Researcher: The target is a DUF1413 domain-containing protein from Aeromonas, and the binder is an antibody Fv.
Target sequence: MNMLNTAQIAQAQQLVDNMAKGTYTVKQIFGTSWANVPKKNLYGKCFKDAVMNGKINNIGFNTIKSNNHNVYDIK
Starting heavy and light chains: VH: QVQLVQSGAEVKKPGASVKVSCKASGYSITSGGFNWVRQAPGQGLEWIGWIGIQFDLTKYNEKFKGRVTMTRDTSISTAYMELSRLRSDDTAVYYCATEAHIGKSWRFYWGQGTLVTVSS VL: DIQMTQSPSSLSASVGDRVTITCKASQNIDDDLAWFQQKPGKAPKALIYSASSLQSGVPSRFSGSGSGTDFTLTISSLQPEDFATYYCQQYYDSPLTFGQGTKLEIK

Structure prediction before any mutation:
Amino acid sequence: MNMLNTAQIAQAQQLVDNMAKGTYTVKQIFGTSWANVPKKNLYGKCFKDAVMNGKINNIGFNTIKSNNHNVYDIK
Amino acid sequence: QVQLVQSGAEVKKPGASVKVSCKASGYSITSGGFNWVRQAPGQGLEWIGWIGIQFDLTKYNEKFKGRVTMTRDTSISTAYMELSRLRSDDTAVYYCATEAHIGKSWRFYWGQGTLVTVSS
Amino acid sequence: DIQMTQSPSSLSASVGDRVTITCKASQNIDDDLAWFQQKPGKAPKALIYSASSLQSGVPSRFSGSGSGTDFTLTISSLQPEDFATYYCQQYYDSPLTFGQGTKLEIK
Repeated sequence: MNMLNTAQIAQAQQLVDNMAKGTYTVKQIFGTSWANVPKKNLYGKCFKDAVMNGKINNIGFNTIKSNNHNVYDIK
Repeated sequence: QVQLVQSGAEVKKPGASVKVSCKASGYSITSGGFNWVRQAPGQGLEWIGWIGIQFDLTKYNEKFKGRVTMTRDTSISTAYMELSRLRSDDTAVYYCATEAHIGKSWRFYWGQGTLVTVSS
Repeated sequence: DIQMTQSPSSLSASVGDRVTITCKASQNIDDDLAWFQQKPGKAPKALIYSASSLQSGVPSRFSGSGSGTDFTLTISSLQPEDFATYYCQQYYDSPLTFGQGTKLEIK
């Protein structure tokens, strides 16, 4: 997996759309669905790339926490 | 509020297949996808698998791989689980379950269950 | 696979008692643990998510604690309607797995 495919982008968009405005990690965005994500570290990288490249609406990259988790703003 | 309504009870012979449906109603809650869980009479809960929002995202418990297929029709907010090559120890109540979360608050929703009896 | 072991398998208690049920994971699951209540003939009902977060509509006598591998569900003052079987479930990694259940009987 080099980047999220169309189905993964659609899934991520629906998850983002159901979140209240706030600051979240990707695990927090996925909730219990995160357990079912294959290759979570690789997915996390591809998710960030999708956010940075504007492929997912209403979300932006915020920062990296000291535990190396990416943090996002949902609008 | 959100409600999951499952198809009715089924009686099957060994070797047959069963397809159980689970329709979500209320407002849209499908961000977590649909889990399927079963409970044999007098036994505990056993996770069968999960189907995500998009039809190509599935995870199956290895115990059922090769015999289970999960599908979804998003236009009618309905998930399906088909179990093939049934045997008597597949007799159980089959539940669908989903989650929705808004911010940091989320809820689990379970269907009413579908009894599948496999007997000769 | 992550194994979930509940203790005890069953217990009897009186109305008003404080009841504790434990759940142990075979590996670290952070706080990715839910507790469910199930009454005979009914679907499970969620009580607790994220180990300690009370689901809305659940009475405050229910509480959860723990992280990592050891988790506890507590009912601070047992009521007659709390007669049920209780299950923990991890959602840290697939396959999702449940504890074997704890049957709570009211004396």

Modeller: Everything said here about binding, structures and outcomes alike, is a computed prediction; nothing has been measured.

Researcher: First candidate: heavy G103->E + light S94->A, counting residues straight along each chain. G103 is in the third heavy loop, CDR-H3, and S94 in the third light loop, CDR-L3. What do they touch, and does the pair strengthen or weaken the complex with the target?

Modeller: The starting design has no reliably modelled pose, so the contacts of G103 and S94 are unknown. The pair is predicted to weaken the complex, and the starting design remains the working design. The candidate has no trustworthy pose either, so the contacts cannot explain the result or divide the blame.

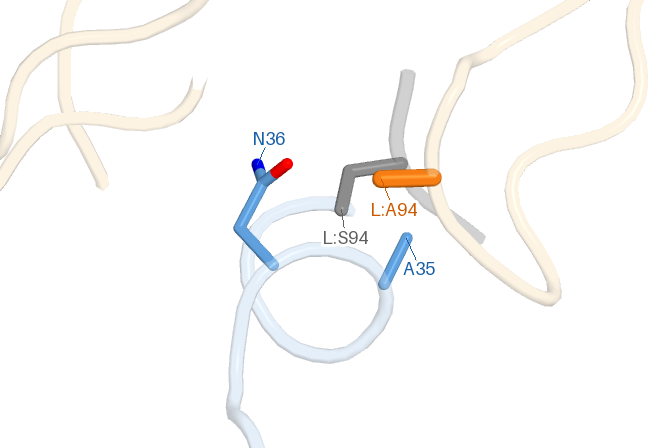
Close-up of light S94->A, with the old side chain gray, the new one orange and target residues A35 and N36 blue. These views use one predicted model apiece and draw its polar contacts as dashes; a bond that most other predictions lack is treated as absent in the text.

Researcher: Next is heavy L57->Y, in the second heavy loop, CDR-H2. It swaps a greasy side chain for a larger aromatic one with a hydroxyl. Would one anticipate this variant to bind the target less well than the working design?

Modeller: Yes, weaker binding is predicted, so L57 stays. Neither version is placed with confidence, which leaves the cause open.

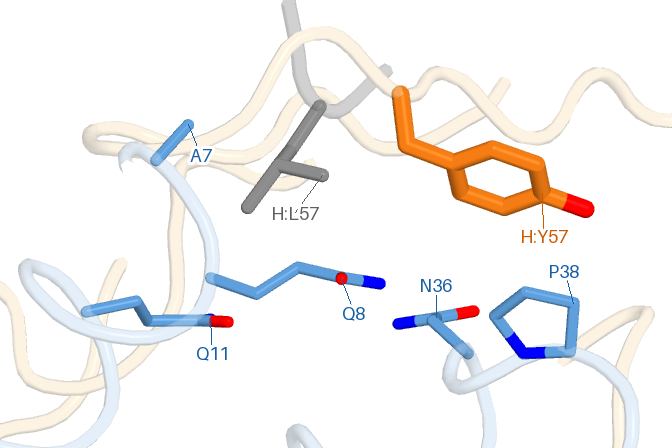
Close-up of heavy L57->Y, with target residues A7, Q8, Q11, N36 and P38.

Researcher: Now heavy G32->N, in the first heavy loop, CDR-H1. Glycine has no side chain, while asparagine brings a polar amide. Does this variant show enhanced affinity over the working design?

Modeller: Yes, enhanced affinity is predicted, and N32 joins the working design. A usable pose now appears. In it, heavy N32 rests against target L15 and hydrogen-bonds to S33 and to the backbone of F30. A plausible reason is that the amide supplies polar contacts that glycine's missing side chain could not.

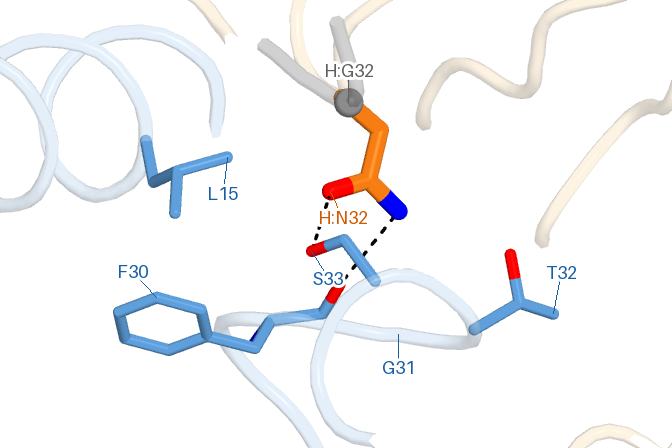
Close-up of heavy G32->N, with target residues L15, F30, G31, T32 and S33.

Researcher: The next candidate is heavy G103->I + light Y91->D. In the working design, heavy G103 only grazes target A20, while light Y91, in CDR-L3, lies against T32. Can you tell me whether the pair improves or worsens binding?

Modeller: It worsens predicted binding by a wide margin, and both original residues stay. The pose is no longer reliable. Losing the tyrosine's contact with T32 may contribute, but isoleucine at 103 arrived at the same time, so the damage can't be assigned.

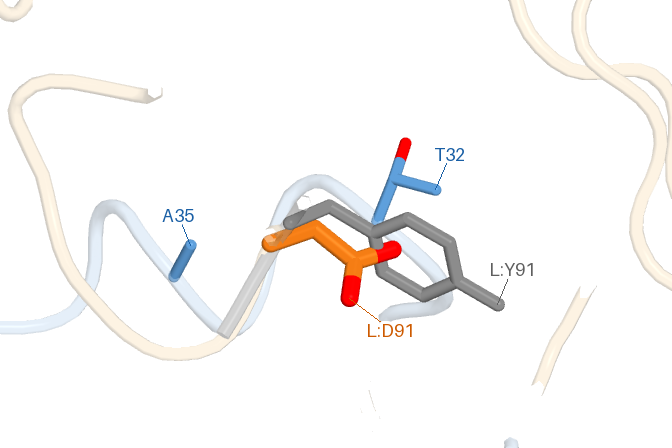
Close-up of light Y91->D, with target residues T32 and A35.

Researcher: Take light D30->F + light S94->R. D30, in CDR-L1, comes only marginally near target K27. S94 shares a backbone-to-backbone hydrogen bond with A35. Does this pair strengthen or weaken the complex?

Modeller: It weakens it severely, according to the prediction, so neither substitution is kept. No dependable pose remains. One possible factor is the large, charged arginine disturbing the chain where S94 meets A35, though phenylalanine at 30 could equally be involved.

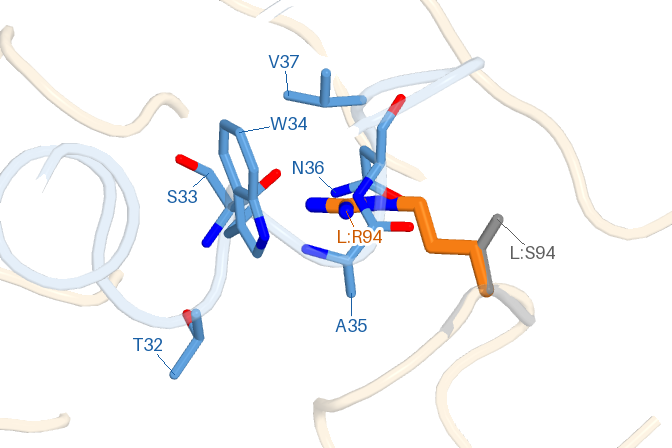
Close-up of light S94->R laid onto the earlier design's pose, with target residues T32, S33, W34, A35, N36 and V37.

Researcher: Consider heavy N32->D + heavy I53->V. N32 has the contacts you described with L15, F30 and S33. I53, in CDR-H2, sits against target Q11 and Q14. Would one anticipate weaker binding than the working design?

Modeller: Yes, weaker binding is expected, and N32 and I53 stay. The model gives no clear placement for the variant. Aspartate swaps a neutral amide for a negative charge, and valine is slightly smaller than isoleucine. Either could matter, and nothing here separates them.

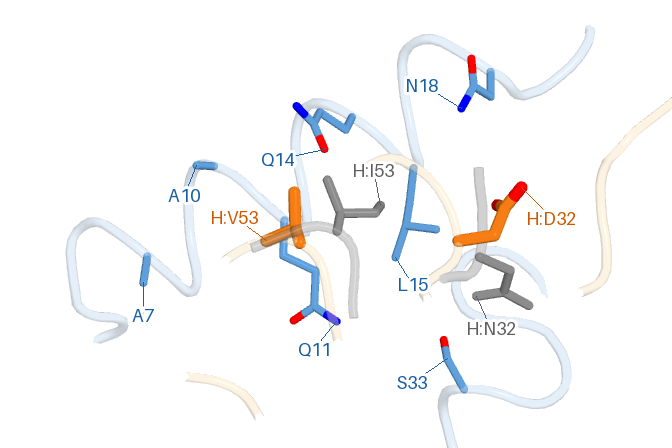
Close-up of heavy N32->D + heavy I53->V, with target residues A7, A10, Q11, Q14, L15, N18 and S33.

Researcher: Next, heavy S31->T + light D93->W. S31, in CDR-H1, touches target N18. D93, in CDR-L3, forms a salt bridge with K40. Does the candidate show enhanced affinity?

Modeller: No, diminished affinity is predicted, and the working design is unchanged. The pose becomes uncertain. Tryptophan cannot keep a salt bridge with K40, which may be part of the cost, but the threonine came with it.

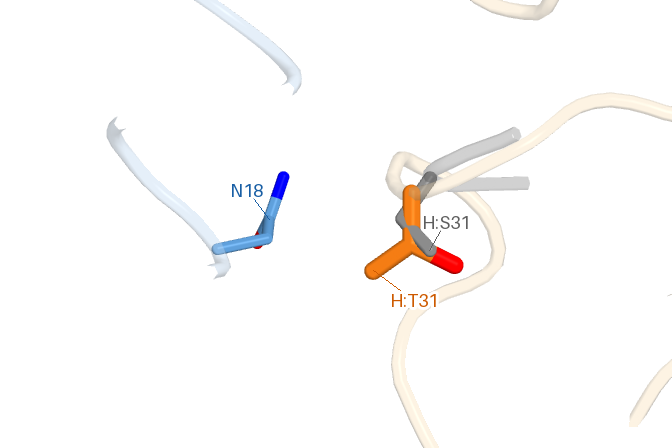
Close-up of heavy S31->T, with target residue N18.

Researcher: Heavy Q54->L is next. Q54, in CDR-H2, lies against target A7 and A10, and leucine would replace its polar amide with a greasy side chain. Does that improve or worsen binding?

Modeller: It improves it, by prediction, and L54 is carried forward alongside N32. L54 now nestles against Q8, A12 and F30, and its backbone hydrogen-bonds to Q8. Elsewhere, heavy W50 and the backbone of heavy N32 gain hydrogen bonds to S33, and heavy F55 reaches M1. Some contacts disappear, including the D93 salt bridge with K40. The likely gain is a greasy side chain meeting the nonpolar surfaces of A12 and F30.

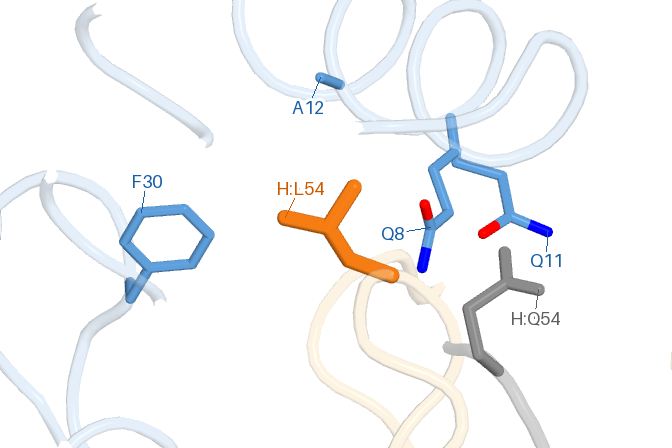
Close-up of heavy Q54->L, the old binder laid onto the new pose, with target residues Q8, Q11, A12 and F30.

Researcher: What about its neighbor, heavy F55->D? F55 sits among target M1, L4, F30, V37 and Y43. Does the substitution strengthen or weaken the complex?

Modeller: It is predicted to weaken it, so F55 stays. D55 keeps no lasting contact with the target. The hydrogen bonds from W50 to S33 and from L54's backbone to Q8 also go, although light D93 regains its salt bridge with K40. A small, charged side chain is probably a poor replacement for an aromatic ring in such greasy company.

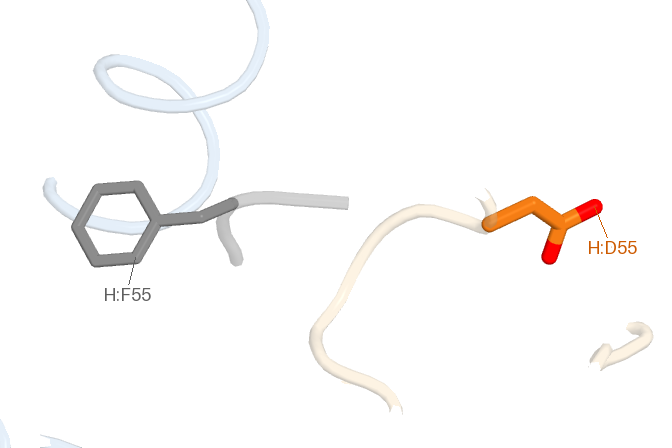
Close-up of heavy F55->D, the old binder laid onto the new pose, with no target residue near enough to be drawn.

Researcher: Now heavy G52->N + heavy L57->Y, both in CDR-H2. G52 has no lasting target contact, while L57 lies against P38 and Y43. Would one anticipate this variant to bind less well than the working design?

Modeller: Yes, much weaker binding is anticipated by the model, and G52 and L57 remain. No firm pose survives. Tyrosine at 57 was also unfavorable alone in the starting design, but how much asparagine adds to the loss is unknown.

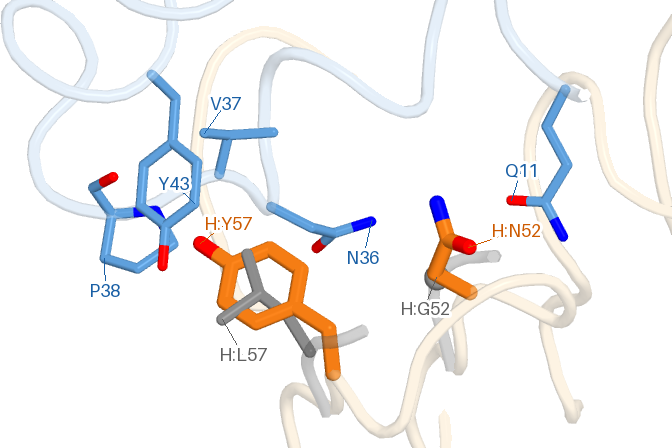
Close-up of heavy G52->N + heavy L57->Y laid onto the earlier design's pose, with target residues Q11, N36, V37, P38 and Y43.

Researcher: Then heavy L54->G + heavy L57->Y. L54 has the contacts with Q8, A12 and F30, and L57 those with P38 and Y43. Does this candidate show enhanced affinity?

Modeller: No, sharply diminished affinity is predicted, and both leucines stay. The pose is again unreliable. Glycine has no side chain to cover A12 and F30, a likely contributor, though Y57 shares the responsibility.

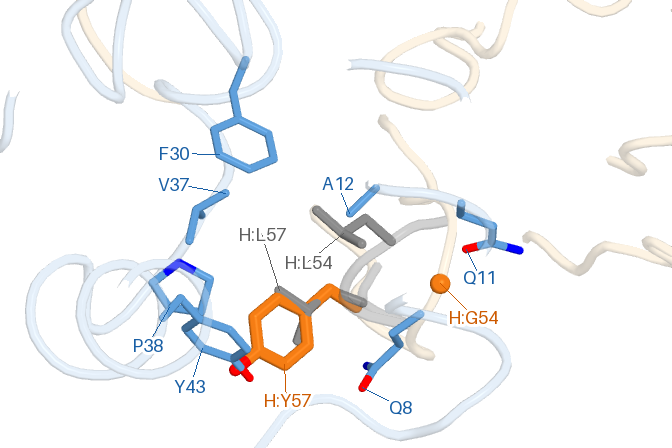
Close-up of heavy L54->G + heavy L57->Y laid onto the earlier design's pose, with target residues Q8, Q11, A12, F30, V37, P38 and Y43.

Researcher: Heavy L57->R tests the same position alone, with a long, positively charged side chain facing P38 and Y43. Does it improve or worsen binding?

Modeller: It worsens it greatly in the prediction, so L57 stays. R57 still touches P38 but loses Y43. The charge probably fits this largely nonpolar spot poorly.

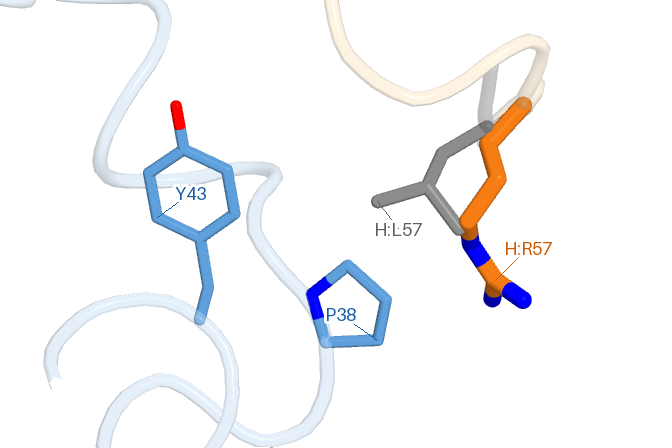
Close-up of heavy L57->R, with target residues P38 and Y43.

Researcher: Next is heavy N35->D, in CDR-H1, which adds a negative charge. N35 has only a fleeting contact with target N36. Does the substitution strengthen or weaken the complex?

Modeller: It does neither, to the model's eye. Binding is predicted to be about the same, and N35 is retained. D35 has the same slight contact with N36. F55 loses M1 and heavy K104 loses A20, without a clear penalty. With so little contact at 35, the added charge may simply have little to act on.

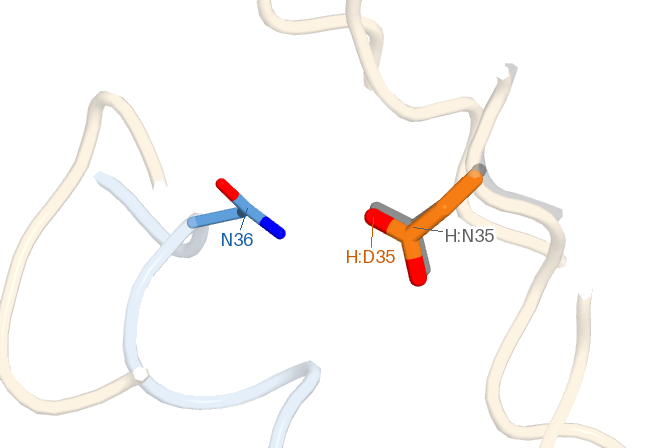
Close-up of heavy N35->D, with target residue N36.

Researcher: Consider heavy L57->Y + heavy R107->S. L57 still lies against P38 and Y43, and R107, in CDR-H3, has no lasting target contact. Would one anticipate weaker binding?

Modeller: Yes, weaker binding is predicted, and neither substitution is adopted. This time Y57 does keep P38 and Y43, while S107 touches nothing steadily. Light S94 gains a hydrogen bond to the backbone of A35, but the backbone of N32 loses its bond to S33. The contacts at 57 therefore don't account for the drop.

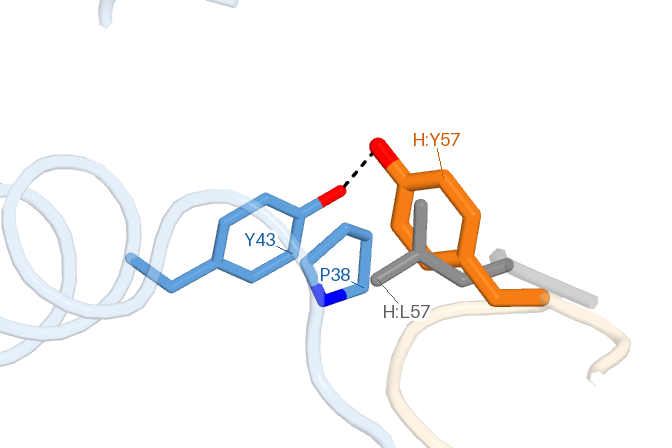
Close-up of heavy L57->Y, with target residues P38 and Y43.

Researcher: Now heavy E99->D + light Y91->I. E99, in CDR-H3, touches T32 and hydrogen-bonds to it and to the backbone of T32 and S33. Y91 also lies against T32. Does the pair show enhanced affinity?

Modeller: Yes, enhanced affinity is predicted, and both substitutions enter the working design. D99 keeps its hydrogen bonds to T32 but not the one to S33's backbone, and I91 still touches T32. Heavy N35 now hydrogen-bonds to T32, heavy I102 meets N18, and light D32 meets K27. The shorter acid may suit the space near T32 better, but this pair alone cannot separate its effect from isoleucine's.

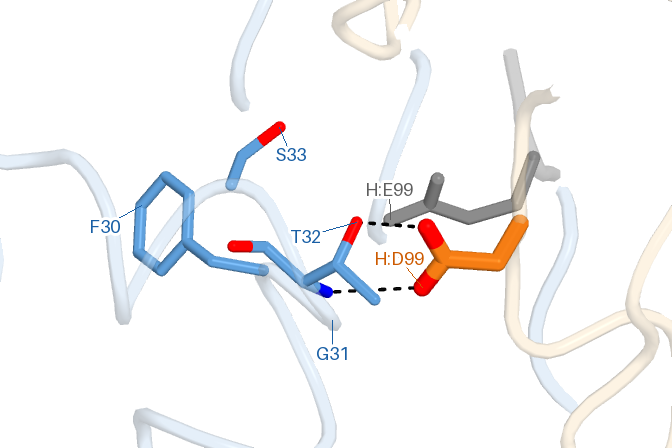
Close-up of heavy E99->D, with target residues F30, G31, T32 and S33.

Researcher: Heavy D99->E restores the longer acid while leaving light I91 in place. D99 hydrogen-bonds to T32's side chain and backbone. Does this improve or worsen binding?

Modeller: It worsens it, by prediction, so D99 stays. E99 makes the same kinds of contact with T32, but N35 loses its hydrogen bond there and I102 loses N18. New contacts from N32 and heavy W106 to F30, and from W106 to Q28's backbone, don't compensate. With I91 constant, the comparison favors aspartate, perhaps because of its shorter side chain.

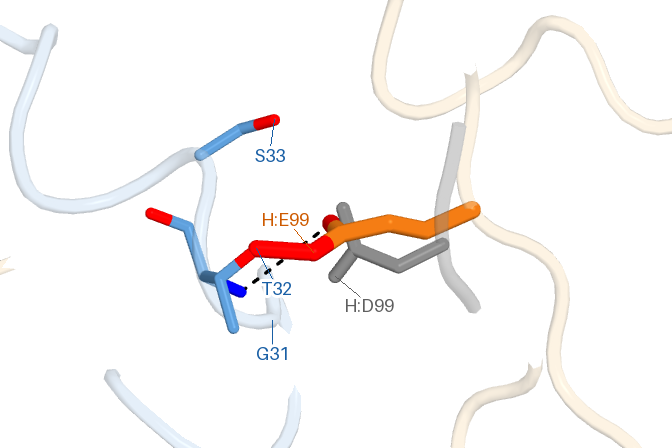
Close-up of heavy D99->E, with target residues G31, T32 and S33.

Researcher: And heavy S31->T, now without a partner? S31 currently hydrogen-bonds to Q14 and touches L15. Does threonine strengthen or weaken the complex?

Modeller: Neither; the predicted binding is comparable, and S31 is kept. T31 has no lasting target contact, yet N32 picks up contacts with F30, including a hydrogen bond to its backbone. Those may offset the loss.

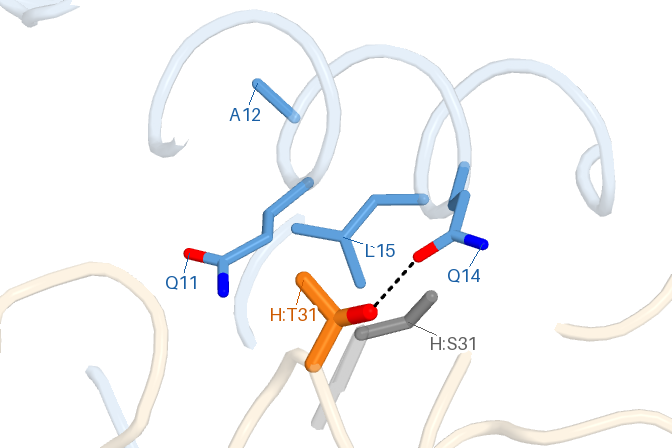
Close-up of heavy S31->T, with target residues Q11, A12, Q14 and L15.

Researcher: Which design is the overall best?

Modeller: The one carrying heavy G32->N, heavy Q54->L, heavy E99->D and light Y91->I. It is predicted to be far better than the start, with moderate confidence in its interface.
Final heavy and light chains: VH: QVQLVQSGAEVKKPGASVKVSCKASGYSITSNGFNWVRQAPGQGLEWIGWIGILFDLTKYNEKFKGRVTMTRDTSISTAYMELSRLRSDDTAVYYCATDAHIGKSWRFYWGQGTLVTVSS VL: DIQMTQSPSSLSASVGDRVTITCKASQNIDDDLAWFQQKPGKAPKALIYSASSLQSGVPSRFSGSGSGTDFTLTISSLQPEDFATYYCQQIYDSPLTFGQGTKLEIK

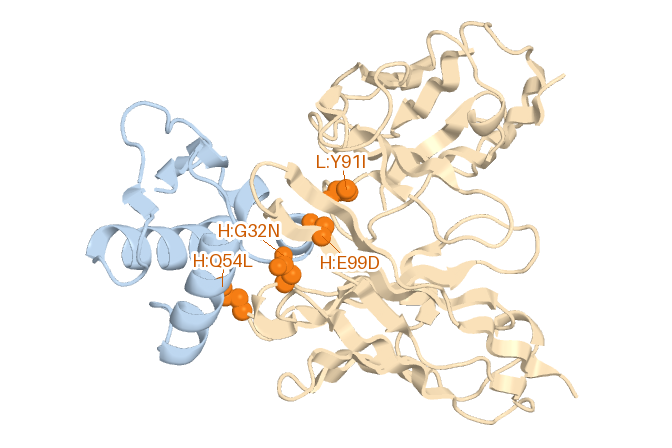
The whole final complex, target pale blue and binder pale orange, with side chains that differ from the start shown as orange spheres.

Researcher: What does this target want from a binder?

Modeller: The predictions favor a greasy CDR-H2. Leucine at heavy 54 covers Q8, Q11, A12 and F30, phenylalanine at 55 meets F30, V37 and Y43, and leucine at 57 rests on P38. Avoid aspartate at 55 and arginine at 57. Tyrosine at 57 is also disfavored, alone or in company, even when it keeps its contacts.

Around T32 and S33, they favor polar groups: aspartate rather than glutamate at heavy 99, and asparagine rather than glycine at heavy 32. Aspartate at 32 is doubtful, since it was tried only alongside I53->V. Light 91 touches T32 as isoleucine, but its own benefit is unproven, and aspartate there appeared only in a poor pair.

Heavy G103 is best left alone for now. Its backbone bonds with those of N18 and A20, and both replacements came in weakened pairs. Light S94 calls for similar caution, for the same reason. Heavy 31 tolerates threonine, and heavy 35 tolerated aspartate, though only before D99 arrived and N35 began bonding to T32. Light D32, which forms a salt bridge with K27, looks worth keeping, but no substitution has tested it.